Notebook on a Minibinder for an Arylesterase

The most distinctive residue of this site is a serine near the start of the target chain, in the position where enzymes of this family usually carry their catalytic nucleophile. The target is an arylesterase from Eubacteriales, and the binder is a 68-residue minibinder of helices joined by loops.

Target sequence: MKLWCFGDSNTYGYDPCGFFGGRYAAPWPELLVEKTGFQVINDGKNGRMIPEREHEFLQFHRDAERYSADALIVMLGTNDLLEGATVGAAAARMEALLNRCDMPLVLLISPPPMVRGAWVPDDGLVEESKNLARQYEALANRLGLPYVDADTWDITLAYDGVHFTEEGHVRFAEGLASCLEGIL

Starting binder sequence: MELTEDMVSQDGVDLAYELLDNGDLEDAKELAAFIAENADNDPLVLIRSQARHALRGVEALQERRAAQ

That serine is S9, and a histidine, H163, lies close by. Around them the target offers aromatic residues (Y14, W119, Y159), acidic ones (E56, E83) and basic ones (K45, R48, R53). The binder's helix 3 supplies most of the contacts, helped by helix 1 and the loop just before helix 3. Structures and binding outcomes here are all computed predictions; none has been measured. Each mutant is compared with the incumbent, the best design so far, and every change is made in the binder.

Mutant 1. The changes are P43S, in the loop before helix 3, and R56L, on helix 3. P43 only grazes the target's H55. R56 forms a salt bridge with the target's E83, hydrogen-bonds to the backbone of L82 and packs against W119. In this model, P43S with R56L appears to leave the binder far worse at binding the target, and the incumbent stays. The new pose is too uncertain to read contacts from. One plausible reason is that leucine cannot offer E83 a positive charge.

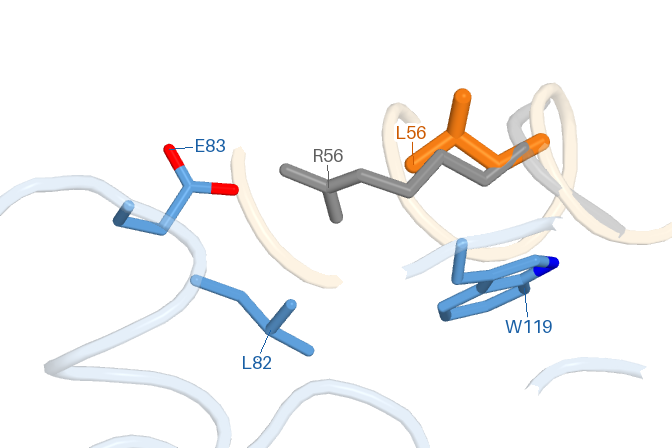
Close-up of R56L with the target's L82, E83 and W119; the old side chain is gray, the new one orange and the target's residues blue. Here and below, any dashes link polar atoms that lie close in one sampled model; the text goes by what most predictions agree on, which may be fewer bonds.

Mutant 2. The changes are Q50D and H53Y, both on helix 3. Q50 hydrogen-bonds to the backbone of the target's N46 and packs on G47. H53 sits deep in the site, hydrogen-bonding to S9 and H163 and packing among Y14, N46, G47 and W119. It is through Q50D and H53Y that the binder is modified, and its predicted affinity for the target falls steeply. The incumbent is kept. Again no reliable placement emerges, so the contacts cannot say which change does the harm.

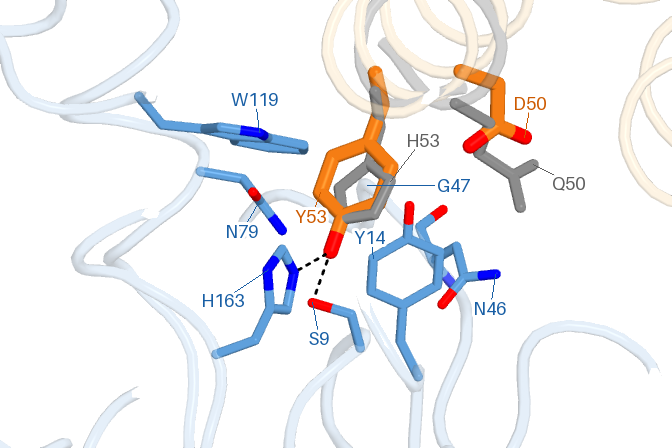
Close-up of H53Y and Q50D with the target's S9, Y14, N46, G47, N79, W119 and H163.

Mutant 3. The changes are D42L, in the loop before helix 3, and A60Y, towards the far end of that helix. D42 makes a salt bridge with the target's R53; A60 packs on Y159. D42L with A60Y seems to diminish predicted affinity greatly, so the incumbent stands. L42 still packs on R53 but without the charge pairing, and Y60 reaches A118 and Y159. Nearby, binder residues L61, R64 and R65 lose their contacts with the target, perhaps because the larger tyrosine crowds that end.

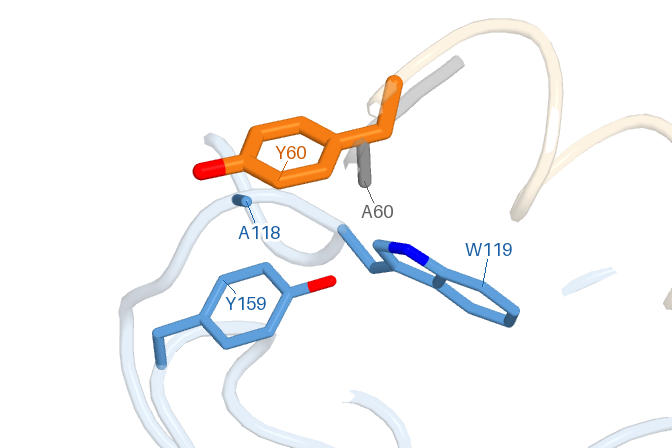
Close-up of A60Y with the target's A118, W119 and Y159.

Mutant 4. D42L returns, now with L46F on helix 3. D42 holds its salt bridge with the target's R53, while L46 lightly brushes R48, M49 and E56. In comparison to the incumbent, the binder carrying D42L and L46F shows a large predicted loss of affinity for the target, and it is set aside. F46 packs on K45 and R48, but L42 hardly meets R53, and binder residue Y17 loses its packing on Y14. The missing charge opposite R53 is a likely contributor.

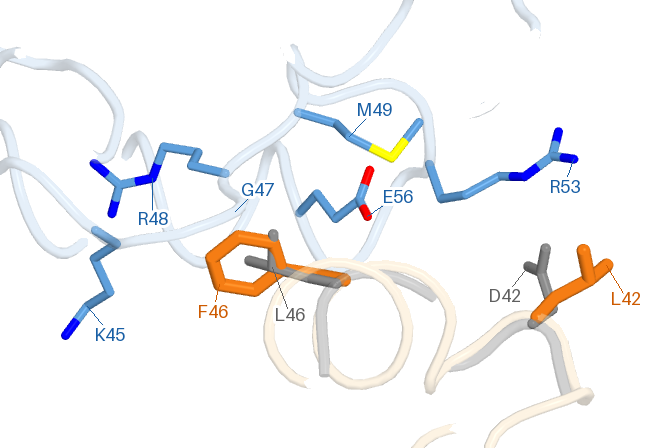
Close-up of L46F and D42L with the target's K45, G47, R48, M49, R53 and E56.

Mutant 5. The changes are L3I, in a loop near the start of the binder, and R64Y, late on helix 3. L3 has no steady contact with the target; R64 packs on Y159. In this model, L3I with R64Y appears to leave the binder better at binding the target, and both changes carry forward in a new incumbent. Y64 also packs on Y159, now ring against ring, which may suit this aromatic patch better than arginine does. I3 still touches nothing steadily. Binder residue L61 gains packing on C17, though R56 loses its hydrogen bond to the backbone of L82.

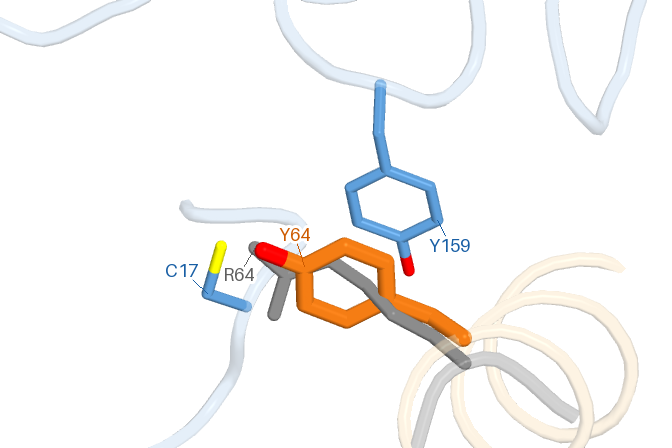
Close-up of R64Y with the target's C17 and Y159.

Mutant 6. The changes are H53Y and R56N, both on helix 3. H53 still hydrogen-bonds to the target's S9 and H163, and R56 keeps its salt bridge with E83 and its packing on W119. It is through H53Y and R56N that the binder is modified, and its predicted affinity for the target falls sharply; the incumbent remains. Y53 reproduces the listed contacts of H53, whereas N56 has no steady contact, and binder residue R52 loses its salt bridge with E83. The lost charge pairing with E83 may explain much of the drop, though the two changes are not separated.

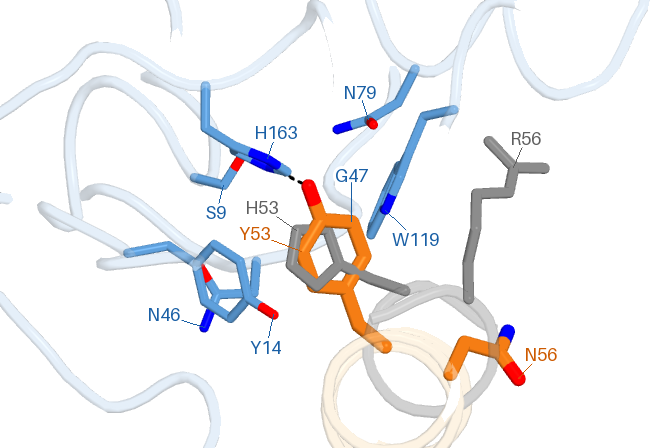
Close-up of H53Y and R56N with the target's S9, Y14, N46, G47, N79, W119 and H163.

Mutant 7. The changes are V45D and R48K, near the start of helix 3. V45 packs on the target's R53, and R48 sits close to that same arginine, like charge near like. V45D with R48K seems to diminish predicted affinity strongly, leaving the incumbent in place. D45 forms a salt bridge with R53, K48 has no steady contact, and binder residue S49 gains a hydrogen bond to the backbone of G47. These contacts look favorable on paper and do not explain the loss.

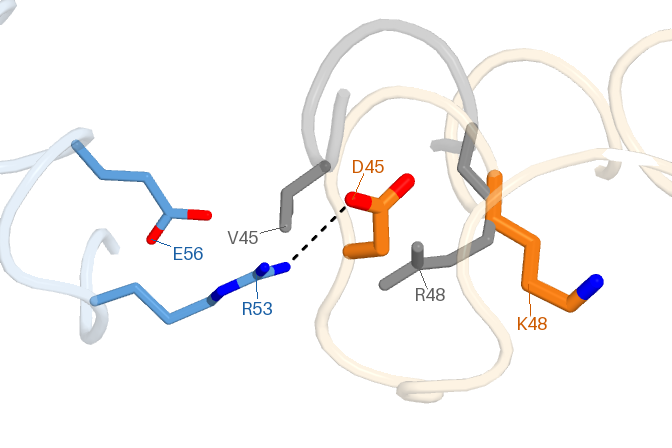
Close-up of V45D and R48K with the target's R53 and E56.

Mutant 8. The changes are R56Y and A60E on helix 3. R56 pairs with the target's E83 and packs on W119, while A60 lightly touches A118, W119 and Y159. In comparison to the incumbent, the binder carrying R56Y and A60E shows a large predicted loss of affinity for the target and goes no further. No trustworthy pose is available for either new side chain. Replacing a positive charge with a neutral ring near E83 is one possible cause.

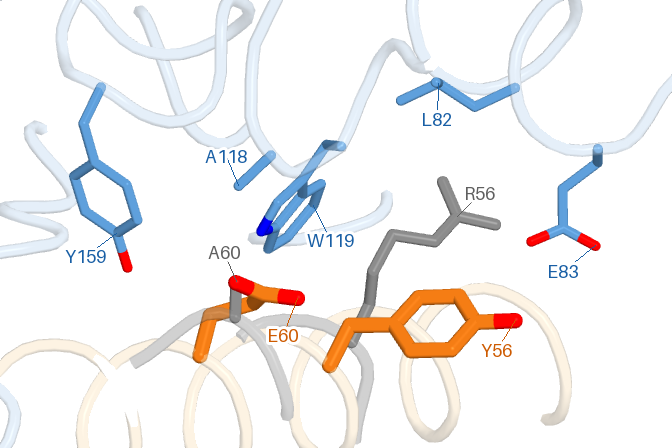
Close-up of A60E and R56Y with the target's L82, E83, A118, W119 and Y159.

Mutant 9. The changes are Y17R, on helix 1, and R56Q, on helix 3. Y17 packs on the target's Y14 and N46; R56 has its salt bridge with E83 and its packing on W119. In this model, Y17R with R56Q appears to leave the binder about as good at binding the target as before, so the incumbent is retained. R17 makes only slight contact with Y12, G21, G22 and N46. Q56 gives up the salt bridge but still packs on W119, which may help to cushion the loss.

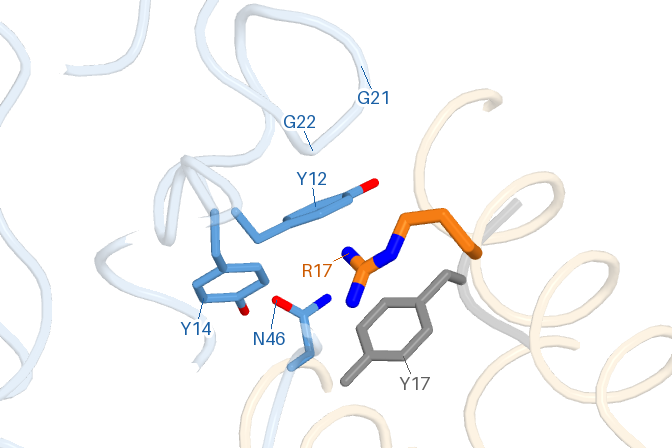
Close-up of Y17R with the target's Y12, Y14, G21, G22 and N46.

Mutant 10. The changes are H53F and G57S on helix 3. H53 hydrogen-bonds to the target's S9 and H163; G57 lies lightly against Y14 and W119. It is through H53F and G57S that the binder is modified, and its predicted affinity for the target falls, leaving the incumbent unchanged. F53 keeps all the packing of H53 but neither hydrogen bond, while S57 gains one to Y14. A nonpolar ring beside polar S9 and H163 is a reasonable suspect.

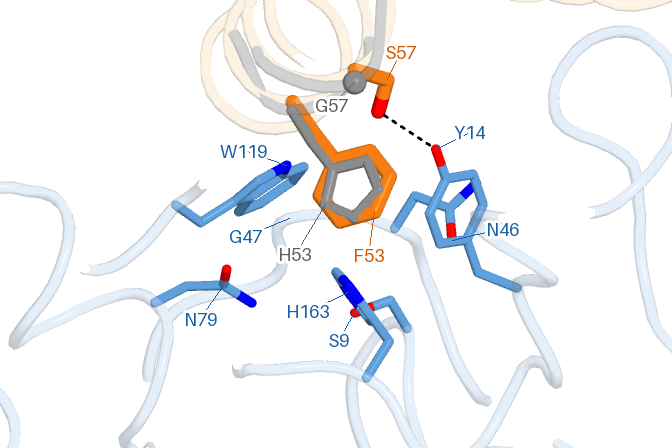
Close-up of H53F and G57S with the target's S9, Y14, N46, G47, N79, W119 and H163.

Mutant 11. The changes are D42S, in the loop before helix 3, and R56Y, on the helix. Each old residue holds a salt bridge, D42 with the target's R53 and R56 with E83. D42S with R56Y seems to diminish predicted affinity greatly, and the incumbent holds. S42 scarcely meets R53, and Y56 packs on W119 without pairing with E83. Losing two charge pairings at once fits the size of the drop.

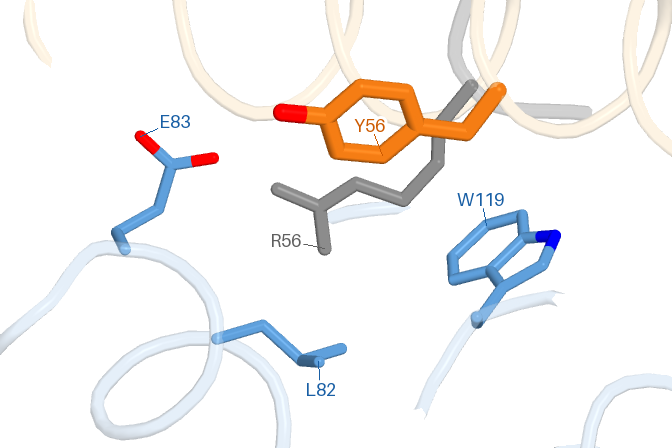
Close-up of R56Y with the target's L82, E83 and W119.

Mutant 12. The changes are V45D and L46F, neighbors on helix 3. V45 packs on the target's R53, and L46 packs on K45 and R48. In comparison to the incumbent, the binder carrying V45D and L46F shows a predicted loss of affinity for the target and is not adopted. D45 gains a salt bridge with R53, and F46 packs on the same two residues as L46 did. The visible contacts leave the loss unexplained.

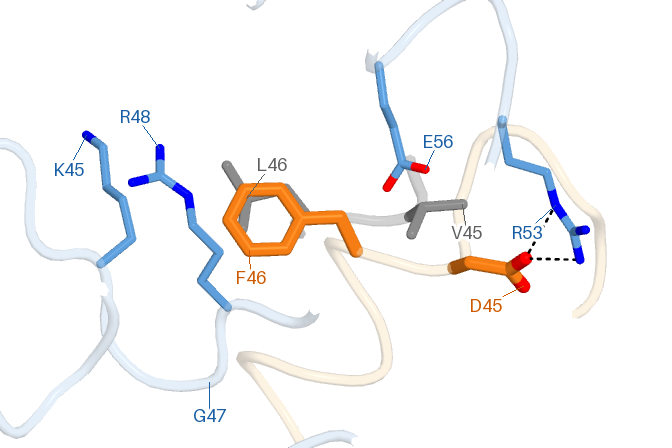
Close-up of L46F and V45D with the target's K45, G47, R48, R53 and E56.

Mutant 13. The changes are D42N, in the loop, and A60K, on helix 3. D42 forms its salt bridge with the target's R53, and A60 just touches A118, W119 and Y159. In this model, D42N with A60K appears to leave the binder far worse at binding the target; the incumbent continues. N42 hydrogen-bonds to R53 through both backbone and side chain, and K60 packs on A118 and W119. Contacts increase, yet the negative charge facing R53 is gone, which may matter more.

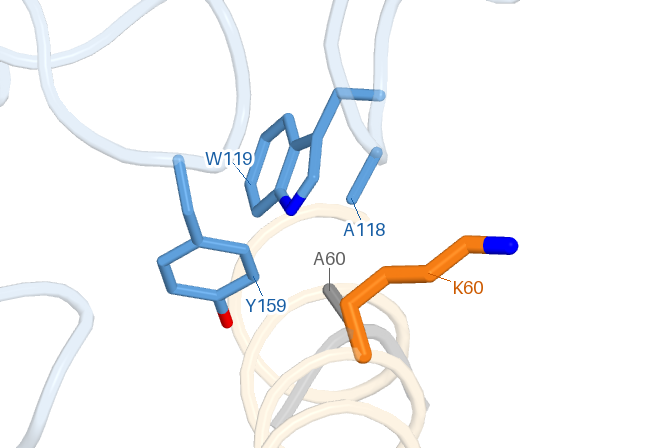
Close-up of A60K with the target's A118, W119 and Y159.

Mutant 14. The changes are E37D, on helix 2, and S49E, on helix 3. E37 has no steady contact with the target; S49 lightly touches N46, G47 and M49. It is through E37D and S49E that the binder is modified, and its predicted affinity for the target rises. Both changes join the incumbent. E49 hydrogen-bonds to the backbone of M49 and packs on its side chain, probably because it is longer than serine, though it also sits near the like-charged E56. D37 still touches nothing steadily, and binder residue R56 regains its hydrogen bond to the backbone of L82.

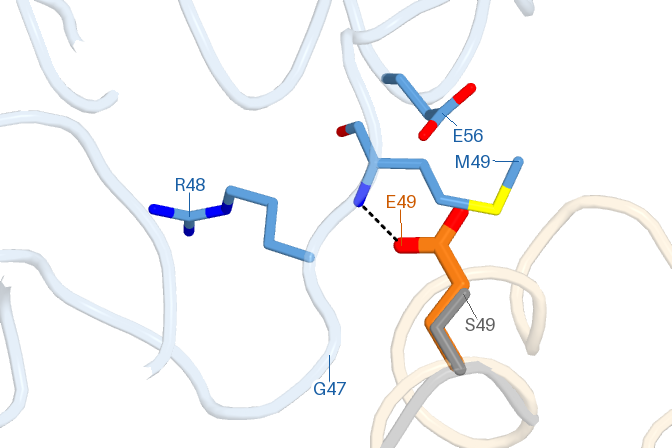
Close-up of S49E with the target's G47, R48, M49 and E56.

Mutant 15. The changes are Q50E and G57S on helix 3. Q50 skims the target's K45 and N46, and G57 skims Y14 and W119. Q50E with G57S seems to leave predicted affinity about intact, so the incumbent stays. E50 touches the same residues as lightly as before. S57 gains a hydrogen bond to Y14 while binder residue H53 loses the one to S9, a trade that may roughly balance.

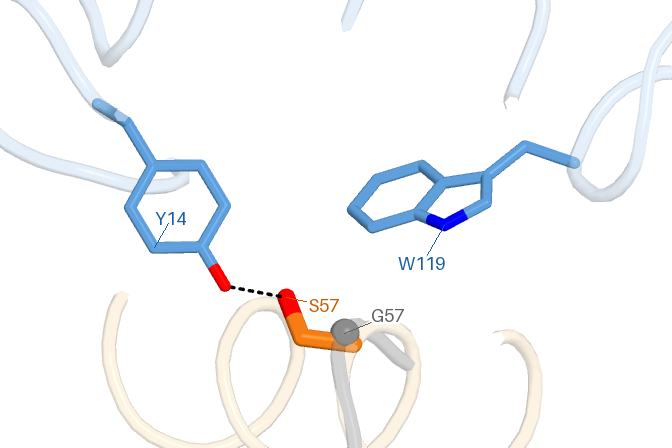
Close-up of G57S with the target's Y14 and W119.

Mutant 16. The changes are L46R and R65N on helix 3. L46 packs on the target's K45 and R48; R65 barely reaches C17. In comparison to the incumbent, the binder carrying L46R and R65N shows a predicted loss of affinity for the target, and neither change is kept. R46 packs on R48 but brings like charge against it, a probable cost. N65 has no steady contact, and binder residue R52 loses its packing on E83.

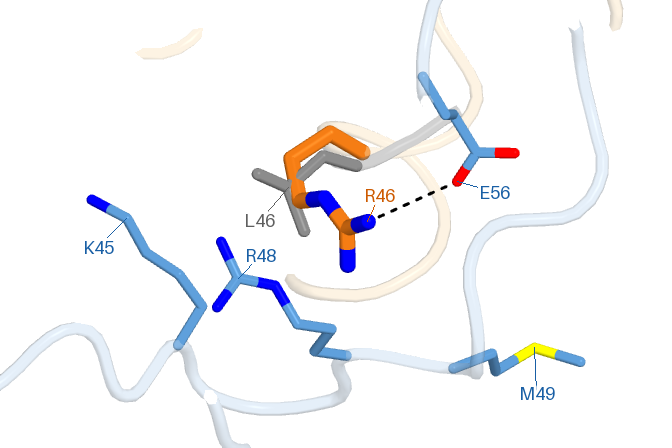
Close-up of L46R with the target's K45, R48, M49 and E56.

Mutant 17. The changes are D42E and P43S, side by side in the loop before helix 3. D42 packs on the target's R53 and H55 and forms a salt bridge with R53; P43 only brushes H55. In this model, D42E with P43S appears to leave the binder neither clearly better nor worse at binding the target, and the incumbent is unchanged. E42 packs on the same pair and hydrogen-bonds to the backbone of H55, while S43 packs on H55. Keeping a negative charge near R53 may be what preserves binding, even with no salt bridge seen in the pose.

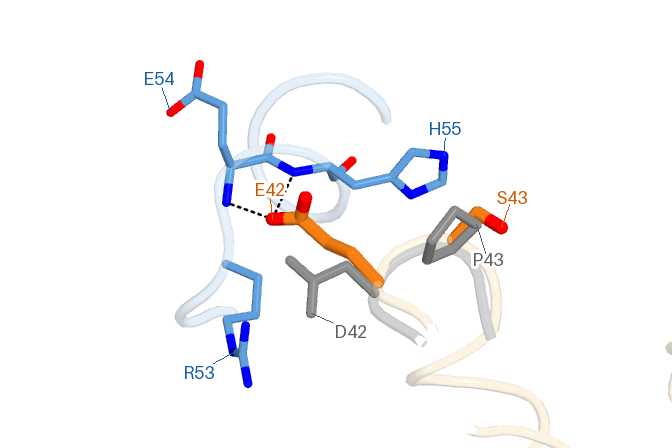
Close-up of D42E and P43S with the target's R53, E54 and H55.

Mutant 18. The changes are D42R, in the loop, and Q50N, on helix 3. D42 has its salt bridge with the target's R53, and Q50 lightly touches K45 and N46. It is through D42R and Q50N that the binder is modified, and its predicted affinity for the target falls heavily; the incumbent survives. R42 packs on H55 and hydrogen-bonds to it through its backbone, and N50 hydrogen-bonds to the backbone of N46. Putting a positive charge near R53 is the likeliest fault.

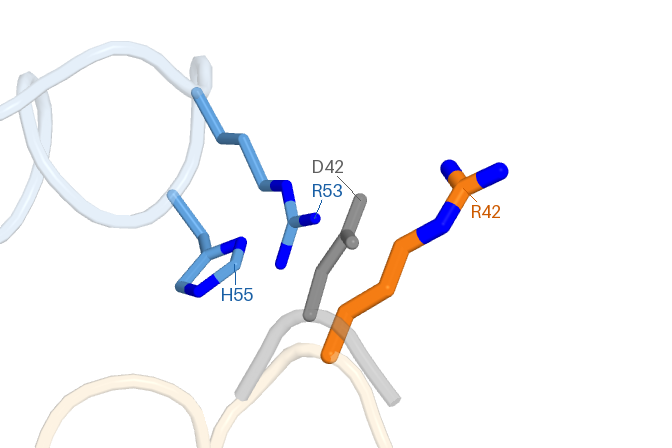
Close-up of D42R with the target's R53 and H55.

The best design overall is therefore the incumbent from mutant 14, carrying L3I, R64Y, E37D and S49E. It is predicted to bind far better than the starting design, and its modelled interface is a confident one.

Final binder sequence: MEITEDMVSQDGVDLAYELLDNGDLEDAKELAAFIADNADNDPLVLIREQARHALRGVEALQEYRAAQ

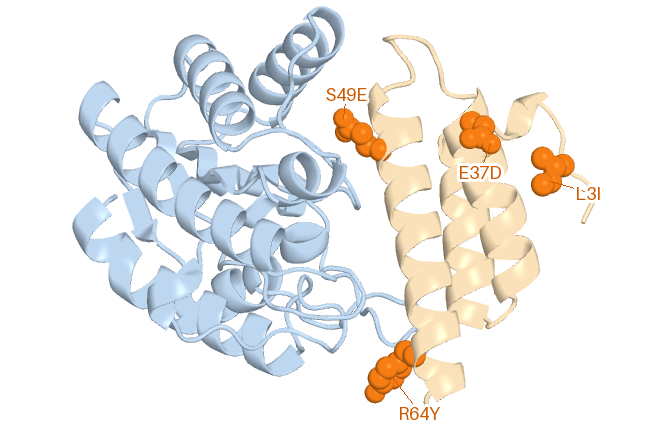
The whole final complex, with the target pale blue, the binder pale orange and the side chains that differ from the start shown as orange spheres.

What this target wants from a binder, as far as the predictions go, is charge matched to charge around a polar, aromatic center. The clearest position is 42. Leucine, serine, asparagine and arginine there all accompany large predicted losses, while glutamate holds level, so the predictions favor an acidic side chain facing the target's R53. Every one of those mutants carries a second change, but the pattern is consistent.

Position 53 favors histidine, which both packs in the center and hydrogen-bonds to the target's S9 and H163. Phenylalanine and tyrosine each come with losses, though always beside another change. Position 56 favors arginine, next to the target's E83 and W119. Leucine, asparagine and tyrosine appear only in much weaker mutants, yet glutamine is tolerated alongside Y17R, so the salt bridge may not be indispensable.

At position 64, tyrosine against the target's Y159 is favored, and at 49, glutamate reaching M49. Each arrived with a partner that makes no steady contact with the target, so the credit is probable rather than proven. Position 46 is best left as leucine, since phenylalanine and arginine both coincide with losses. Position 60 is best left as small alanine, since tyrosine, glutamate and lysine all appear in much weaker mutants, two of them also altered at D42.

The main things to avoid are losing the negative charge near R53, placing positive charge beside R48 or R53, and trusting a new contact for its own sake. V45D gains a salt bridge in both of its mutants, and both are predicted to bind less well.